# Designing a minibinder against anthranilate synthase

The target is anthranilate synthase from Methanomethylophilus alvi, an enzyme of tryptophan biosynthesis, and the sequence here may be just one domain of it. Its binding site is made mostly of loops, with a few strand residues.

Target sequence: MFLVVDCRDSFVYNLVACLESAGADVTVVKEADGVPSRRDVEALVLSPGPGRPSPDRGSWKTFERFRGEVPVLGVCLGHQTICASYGASVVRRGGPRHGKVTDIRHDGKGILEGVPDPFHAVRYNSLCADPDTLEHPLEVDAVDGYGDIMAVSDREISVYGLQFHPESFLTEHGQDIVGNFVREVERWNV

Starting binder, 63 residues: GEENLSPEDRILKQELRPIILSYFDFYKNDVEAVKAHIEENIHEELFPEMVAEVIRKKKEAAQ

The predicted pose of the binder on its target:
């Protein structure tokens, strides 16, 4: 089953709907309930939410518990948690970046395979991973027109992060991107 | 008014409203903490009237 950690996200059930439409069996747990001790986890999903990534948050601790054991998808805050856990700084980027639809540029790597370049996506958070602090094995899979990191991956262990919201009505191809993650989980379990 | 918003801006406003409401749950209805978080994460106040309305309604619901 796909374990979704809800970080107080208003969109969590839209993200769940995208996952279920792609064929995922989803269980939602609250970040505040701590690290789950479940044994039937096939994939971990870290939802959007308020605040900053921090090692003290349940989503971060849950990521550390499951990374390398199952595929992971982090969205917005969850993406930032992944980046920060790999040692990147999450910083406020200047200019009018949040609450806007922007062009995402990519080379079809990771869960962006088969997705048109460019595509429109929505970003609701001004925070972004500082590209000068991003280190291997985490790689940049997409950027926006400002050069802000919009997607990352550690493809060796199937960890994927998206700064934009694939579950938003304003994000093109969001269902295809989530579908690519579900298919990655299927390949992982074979 | 909302009738003057582009279709894209209408959807942005509709999606942003529940996000802002979630800040009140996260910060336990601390209005000043919510305002600070909005300022940190929303560089431009795209919908300042909507933000003010949400804050007002949240204060009224707490009475």
């Amino acid at each position: 089953m796909f374990l979704v950690v809800d970080c107080r996200d208003s969109f969590v059930y839209n993200l769940v709907a995208c996952l279920e439409s792609a064929g995922a069996d989803v269980t939602v747990v609250k970040e505040a309930d701590g690290v789950p001790s479940r044994r039937d986890v096939e994939a971990l999903v870290l939802s959007p939410g308020p605040g900053r990534p921090s090692p003290d948050r349940g989503s971060w601790k849950t990521f550390e518990r499951f990374r390398g054991e199952v595929p992971v998808l982090g969205v917005c805050l969850g993406h930032q948690t992944i980046c920060a856990s790999y040692g990147a700084s999450v910083v406020r980027r200047g200019g009018p970046r949040h609450g806007k639809v922007t062009d995402i540029r990519h080379d079809g790597k990771g869960i962006l395979e088969g997705v048109p370049d460019p595509f429109h996506a929505v970003r609701y958070n001004s925070l972004c991973a500082d590209p000068d602090t991003l280190e291997h094995p985490l790689e940049v899979d997409a950027v926006d027109g400002y050069g802000d990191i919009m997607a990352v991956s550690d493809r060796e262990i199937s960890v994927y992060g998206l700064q934009f919201h694939p579950e938003s009505f304003l994000t093109e191809h969001g269902q295809d991107i989530v579908g690519n993650f579900v298919r990655e989980v299927e390949r992982w379990n074979v | 008014g909302e009738e003057n918003l582009s279709p894209e801006d209408r959807i942005l406003k509709q999606e942003l409203r529940p996000i802002i409401l979630s800040y009140f749950d996260f910060y336990k209805n601390d209005v000043e903490a919510v305002k600070a978080h909005i300022e940190e994460n929303i560089h431009e106040e795209l919908f300042p009237e909507m933000v003010a309305e949400v804050i007002r309604k949240k204060k009224e619901a707490a009475q």

The binder's helix 1 runs past the target's Leu170, Tyr124, Phe11 and Arg8. Helix 2 and the following loop meet the target around Pro50, Arg52 and Lys100. All structures and binding effects described here are computed predictions, not measurements.

Each candidate is made from the running best and compared with it. Substitutions always refer to the binder.

## Contacts from both helices

Q: The binder's Tyr23, in helix 1, rests against the target's Pro50. What does Y23M do?

A: Predicted binding is about the same, so the starting design remains the running best. Methionine still touches Pro50, and binder Glu40 gains a backbone hydrogen bond to target Arg92. This nonpolar contact apparently does not require a ring.

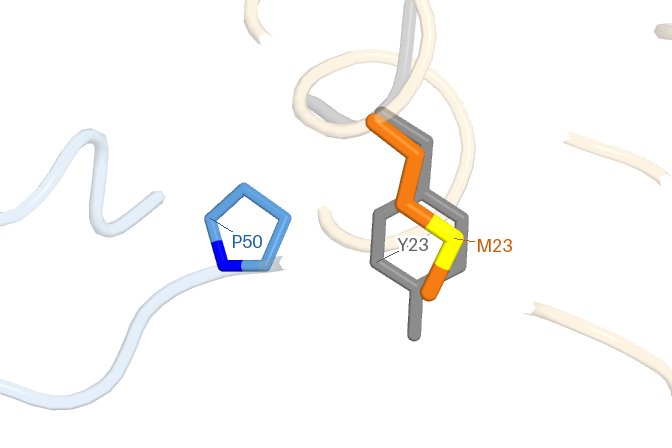
Y23M beside the target's Pro50, with the old side chain in gray, the new one in orange and target residues in blue. Here and below, any dashes link polar atoms that lie close in one sampled model; the discussion ignores those that don't recur across predictions.

Q: Ile11, in helix 1, packs against the target's Leu170. How does I11F fare?

A: It ranks lower and is dropped. No reliable binding arrangement emerges. Phenylalanine is also hydrophobic, but its broad ring may be too bulky here.

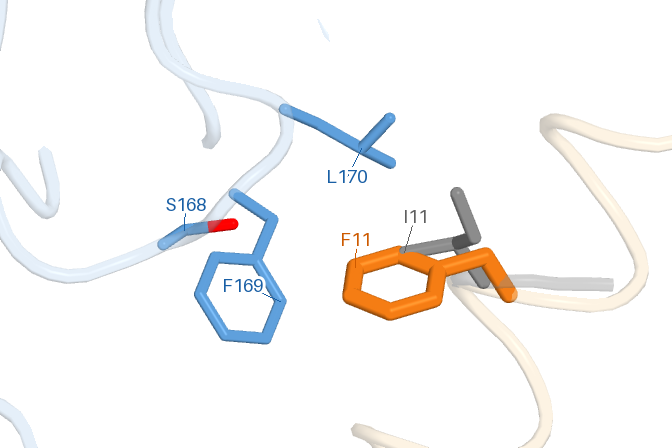
I11F with the target's Ser168, Phe169 and Leu170.

Q: Asn41, in helix 2, touches the target's Asn125 and forms a backbone-to-backbone hydrogen bond with target Ser126. What follows from N41A?

A: It is predicted to weaken binding greatly and is discarded. The binder's placement becomes uncertain. Alanine retains the backbone groups, so the asparagine side chain probably matters, perhaps by holding this segment in place.

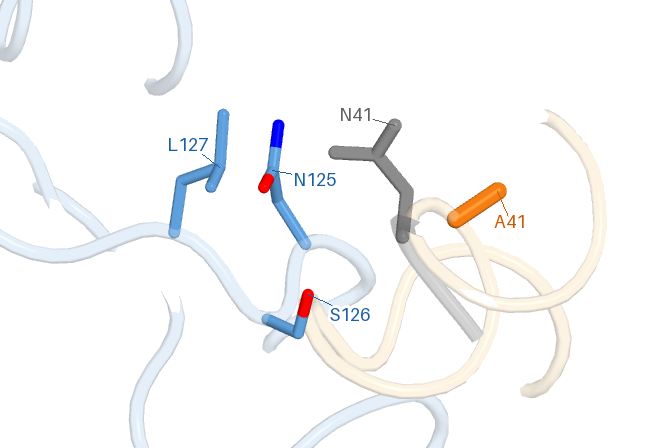
N41A laid onto the earlier design's pose, near the target's Asn125, Ser126 and Leu127.

Q: His37, in helix 2, lies against the target's Pro50 and Gly51 and hydrogen-bonds to the Gly51 backbone. What about H37N?

A: This is predicted to improve binding, and it becomes the running best. Asn37 has no persistent contact with the target, so the contacts do not explain the gain.

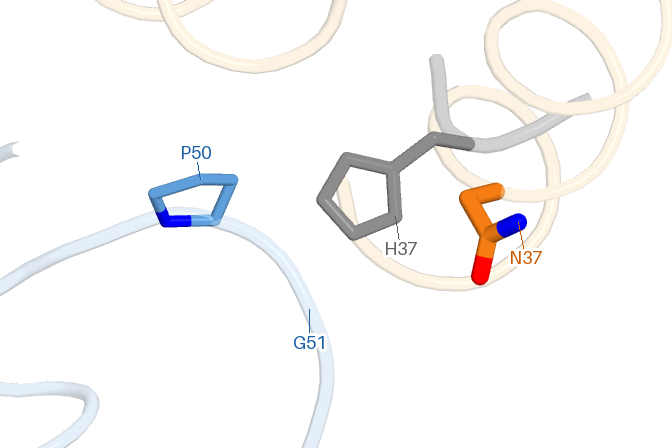
H37N beside the target's Pro50 and Gly51.

## Helix 1 and the loop after helix 2

Q: Pro18, within helix 1, touches the target's Ser10. What happens with P18H?

A: The candidate ranks lower and is not kept. His18 makes a backbone hydrogen bond to Ser10, and binder His43 gains contact with target Ser126. However, binder Glu8 leaves target Val101, while binder Glu15 loses its packing against Ser168 and its hydrogen bond to the Phe169 backbone. Proline may shape the helix in a way that supports those contacts.

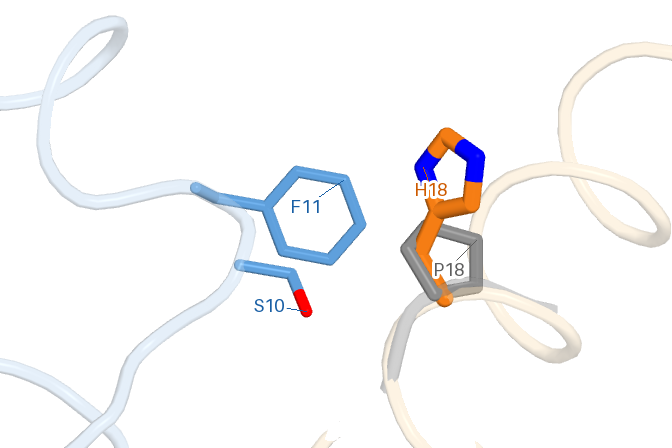
P18H with the target's Ser10 and Phe11.

Q: Glu44, in the loop, forms a salt bridge with the target's Arg92. What is the effect of E44Y?

A: The ranking hardly moves, and Glu44 stays. Tyrosine finds no lasting contact. New interactions may offset the lost bridge: binder Tyr23 hydrogen-bonds to the target's Gly51 backbone, and binder His43 gains a backbone hydrogen bond with Tyr124 and packing against Ser126.

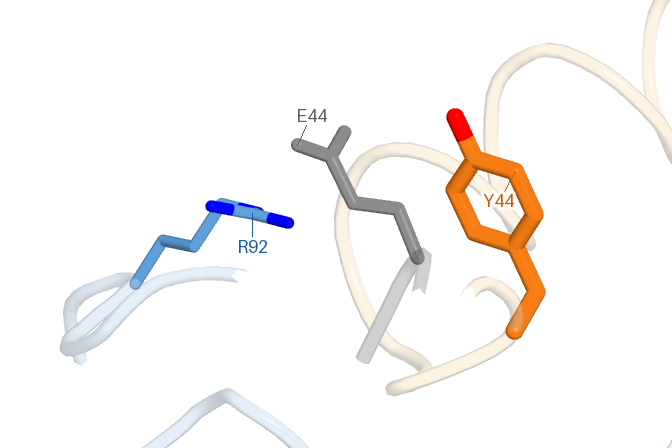
E44Y near the target's Arg92.

Q: Back at Pro18, which touches the target's Ser10, how does P18K compare?

A: It is predicted to impair binding severely and is set aside. The complex cannot be modelled with confidence. Together with the histidine result, this suggests that the position suits proline's compact, rigid ring better than a longer polar side chain.

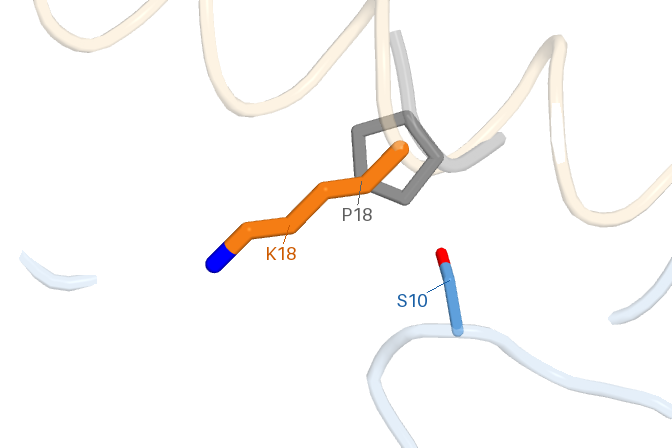
P18K beside the target's Ser10.

Q: His43, in the loop, only grazes the target's Pro96, Arg97, His98, Tyr124 and Ser126. What does H43G change?

A: Predicted binding is essentially unchanged, and the running best stands. Glycine merely brushes target Arg92. The histidine side chain seems to contribute little at this stage.

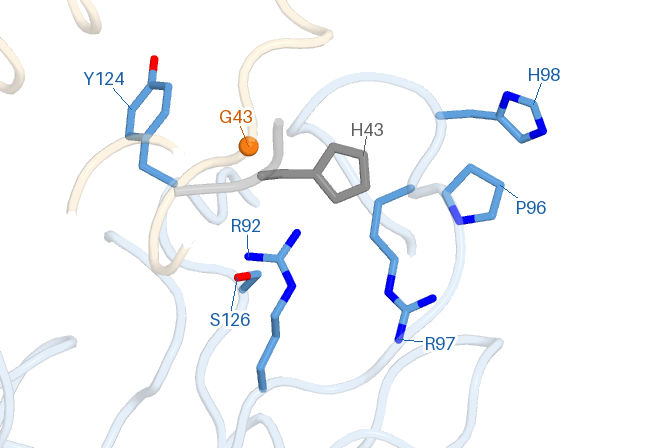
H43G with the target's Arg92, Pro96, Arg97, His98, Tyr124 and Ser126.

Q: Glu8, early in helix 1, leans on the target's Val101. What comes of the charge reversal E8R?

A: It ranks about level and is not adopted. The arginine reaches both Val101 and Leu170, and binder Pro18 picks up target Phe11, but binder Asn41 loses a backbone hydrogen bond to Ser126. Packing by the side chain's carbon atoms may matter more here than charge.

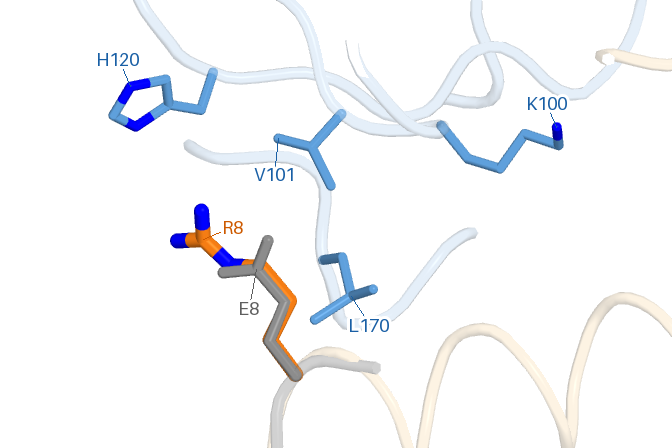
E8R among the target's Lys100, Val101, His120 and Leu170.

## Along helix 1

Q: Binder Glu8 touches the target's Val101, and binder Leu12 nestles among Lys100, Val122, Tyr124 and Leu170. Binder Asp25 forms a salt bridge with target Arg8. How do E8M, L12F and D25Q fare together?

A: The combination is predicted to weaken binding and is dropped. It yields no dependable model of the complex. Crowding at position 12 or loss of the salt bridge could be responsible, but the effects cannot be separated.

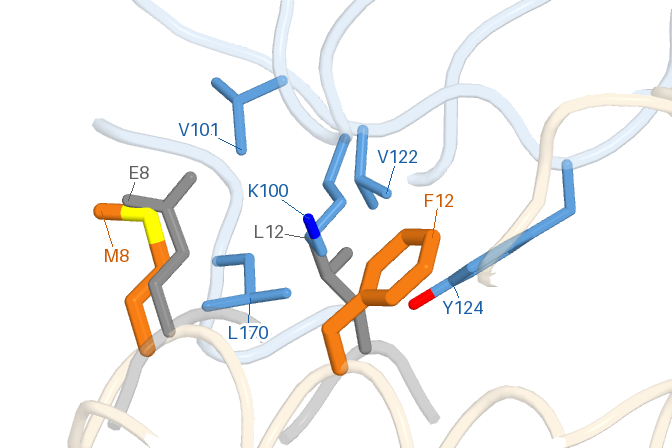
L12F and E8M with the target's Lys100, Val101, Val122, Tyr124 and Leu170.

Q: Asp25 pairs with the target's Arg8. What does D25E do on its own?

A: It makes no clear difference to predicted binding, so Asp25 remains. The longer glutamate lies against Arg8 without forming the salt bridge. That particular bridge therefore seems dispensable, at least when an acidic side chain stays nearby.

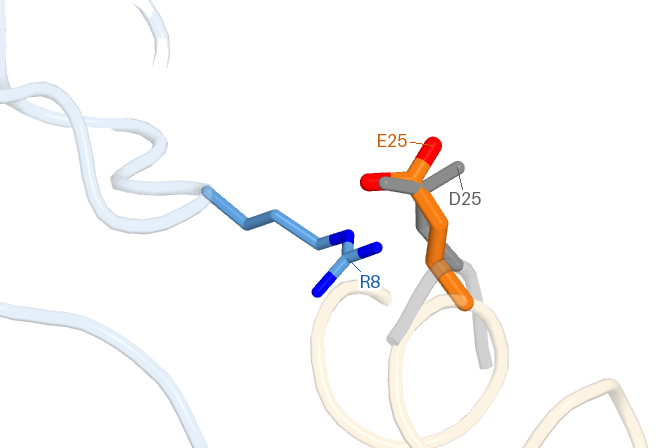
D25E beside the target's Arg8.

Q: Tyr27, in helix 1, makes only glancing contact with the target's Gly51. What is the result of Y27K?

A: The candidate ranks far lower and is discarded. Its position on the target is unresolved. So light a contact does not account for the loss, though the aromatic ring may support the binder's own fold.

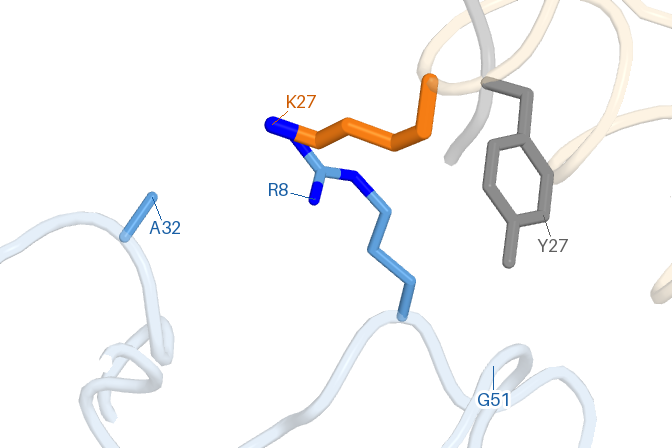
Y27K laid onto the earlier design's pose, with the target's Arg8, Ala32 and Gly51.

## Around the end of helix 2

Q: Ile42, at the start of the loop, just skims the target's Tyr124 and Ser126. How does I42D fare?

A: It is predicted to strengthen binding and joins H37N in the running best. Asp42 forms a salt bridge with target Arg92 and a hydrogen bond with Ser126, so a short acidic side chain appears to suit this polar patch.

Its neighbours also rearrange. Binder Glu40 gains packing against Leu127 and loses a backbone hydrogen bond to Ser126. Binder Asn41 gives up Leu127 and its backbone-to-backbone bond with Ser126, but gains packing against Asn125 and a backbone hydrogen bond to Lys100.

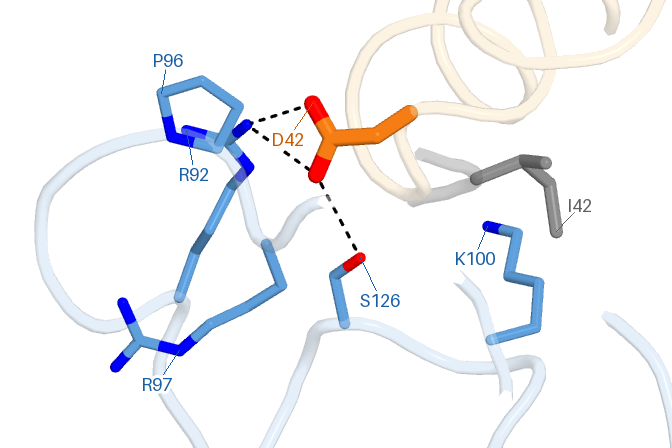
I42D with the old binder laid onto the new pose, near the target's Arg92, Pro96, Arg97, Lys100 and Ser126.

Q: Asn41 now touches the target's Asn125, hydrogen-bonds through its backbone to Lys100 and Ser126, and also bonds to the Ser126 backbone. What does N41D do?

A: Predicted binding weakens sharply, and Asn41 is retained. Aspartate makes only faint contacts around target Asn125. Binder Asp42 and His43 gain some interactions, but Glu40 leaves Leu127 and His43 loses its hydrogen bond to Lys100. Aspartate matches asparagine in size yet cannot donate a side-chain hydrogen bond, which may be what this position needs.

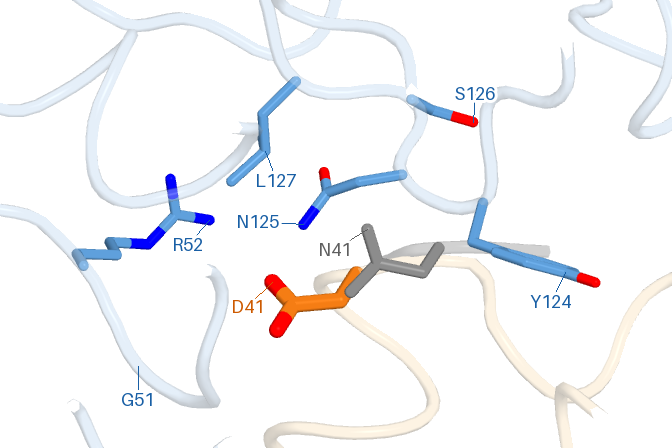
N41D with the target's Gly51, Arg52, Tyr124, Asn125, Ser126 and Leu127.

Q: Binder Tyr23 touches the target's Pro50, and binder Glu45 lightly brushes Pro96, Arg97 and His98. Binder Glu40 has a salt bridge with Arg52, a backbone hydrogen bond to Arg92 and packing against Leu127. What follows from Y23F, E40R and E45L together?

A: This candidate ranks much lower and is not kept. No convincing bound arrangement is found. Placing an arginine near the target's Arg52 and Arg92 could cause repulsion, although none of these substitutions is tested alone.

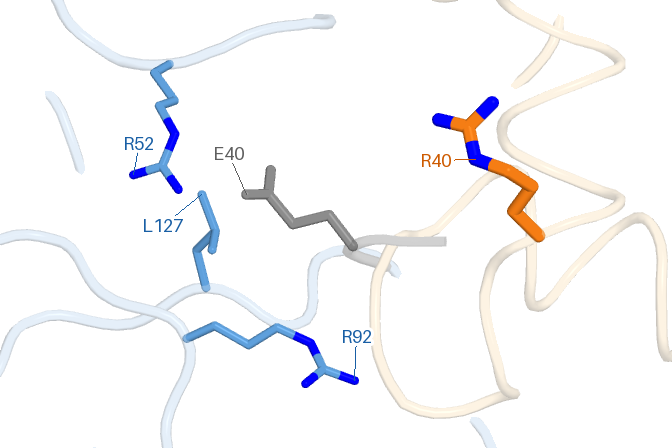
E40R laid onto the earlier design's pose, with the target's Arg52, Arg92 and Leu127.

Q: Binder Ile11 contacts the target's Leu170, Asn37 scarcely reaches Gly51, and Glu40 engages Arg52, Arg92 and Leu127. How do I11V, N37E and E40Q fare together?

A: They are predicted to improve binding, and all enter the running best. Val11 keeps the Leu170 contact. Glu37 packs against Pro50 and hydrogen-bonds to the Gly51 backbone. Gln40 trades the Arg52 salt bridge for a hydrogen bond and keeps its other contacts, while binder Leu46 gains packing against target Lys100. The added contacts may help, but no single substitution can take the credit.

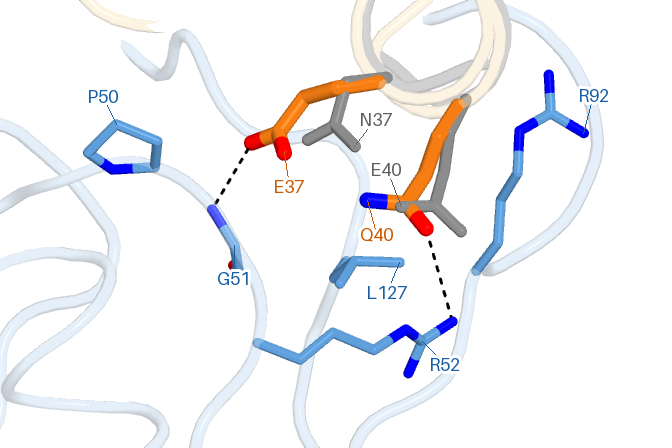
E40Q and N37E with the target's Pro50, Gly51, Arg52, Arg92 and Leu127.

Q: Asn41 still sits against the target's Asn125, with hydrogen bonds to Lys100 and Ser126. What happens with N41Y?

A: It is predicted to impair binding greatly and is dropped. Tyrosine instead lies against target Tyr124 and hydrogen-bonds to its backbone. Binder Ser22 gains contact with Pro50, but Glu37 loses Pro50 and Gly51, and Asp42 loses its Arg92 salt bridge. The large ring probably displaces the segment that asparagine holds in position.

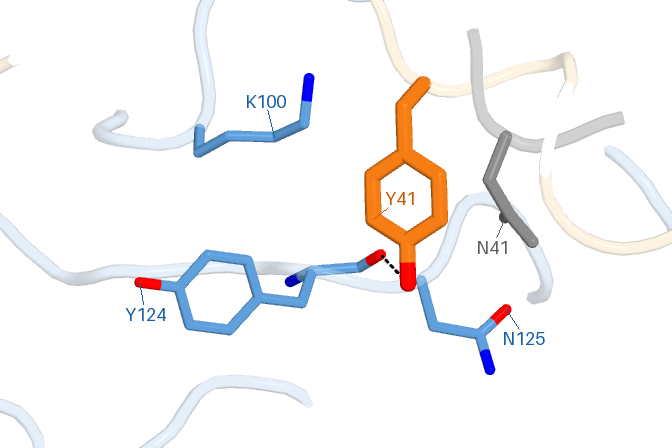
N41Y with the old binder laid onto the new pose, near the target's Lys100, Tyr124 and Asn125.

## What the target wants from a binder

The best design overall differs from the start by I11V, H37E, E40Q and I42D. It ranks far higher than the starting binder, and its interface is predicted with confidence.

Final binder: GEENLSPEDRVLKQELRPIILSYFDFYKNDVEAVKAEIEQNDHEELFPEMVAEVIRKKKEAAQ

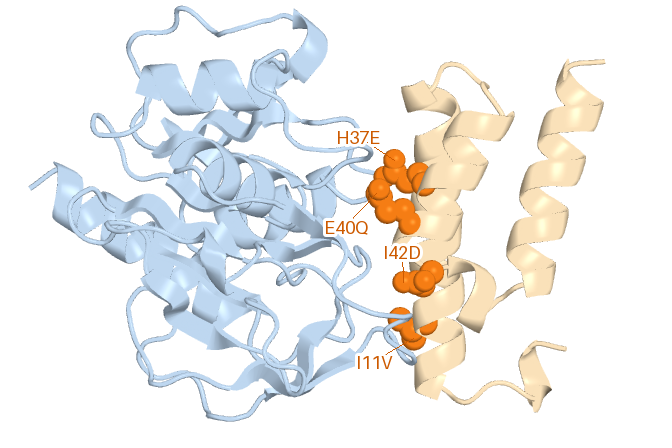
The whole final complex, with the target in pale blue, the binder in pale orange and side chains that differ from the start as orange spheres.

Along helix 1, the predictions favor aliphatic side chains at binder positions 11, 12, 16 and 19, covering the target's Leu170, Tyr124 and Phe11. Binder Glu15 adds hydrogen bonds to Tyr124, Ser168 and the Phe169 backbone, and binder Phe26 packs against Arg8, Pro50, Gly51 and Arg57. Of these, Glu15, Leu16, Ile19 and Phe26 are never varied, so their roles rest on modelled contacts alone.

Around the end of helix 2, the predictions favor polar side chains. Asparagine at position 41 outranks the smaller, charged and aromatic alternatives tried. Aspartate at 42 suits the target's Arg92 and Ser126. Glu37 and Gln40 fit beside target Gly51 and Arg52, though they are supported only as a set with Val11. Positions 8, 23, 25, 43 and 44 each tolerate the single substitution tried there.

The predictions argue against replacing Asn41 or Pro18, and against phenylalanine at 11 or lysine at 27. Arginine at 40 and phenylalanine at 12 call for caution, although each appears only alongside other substitutions.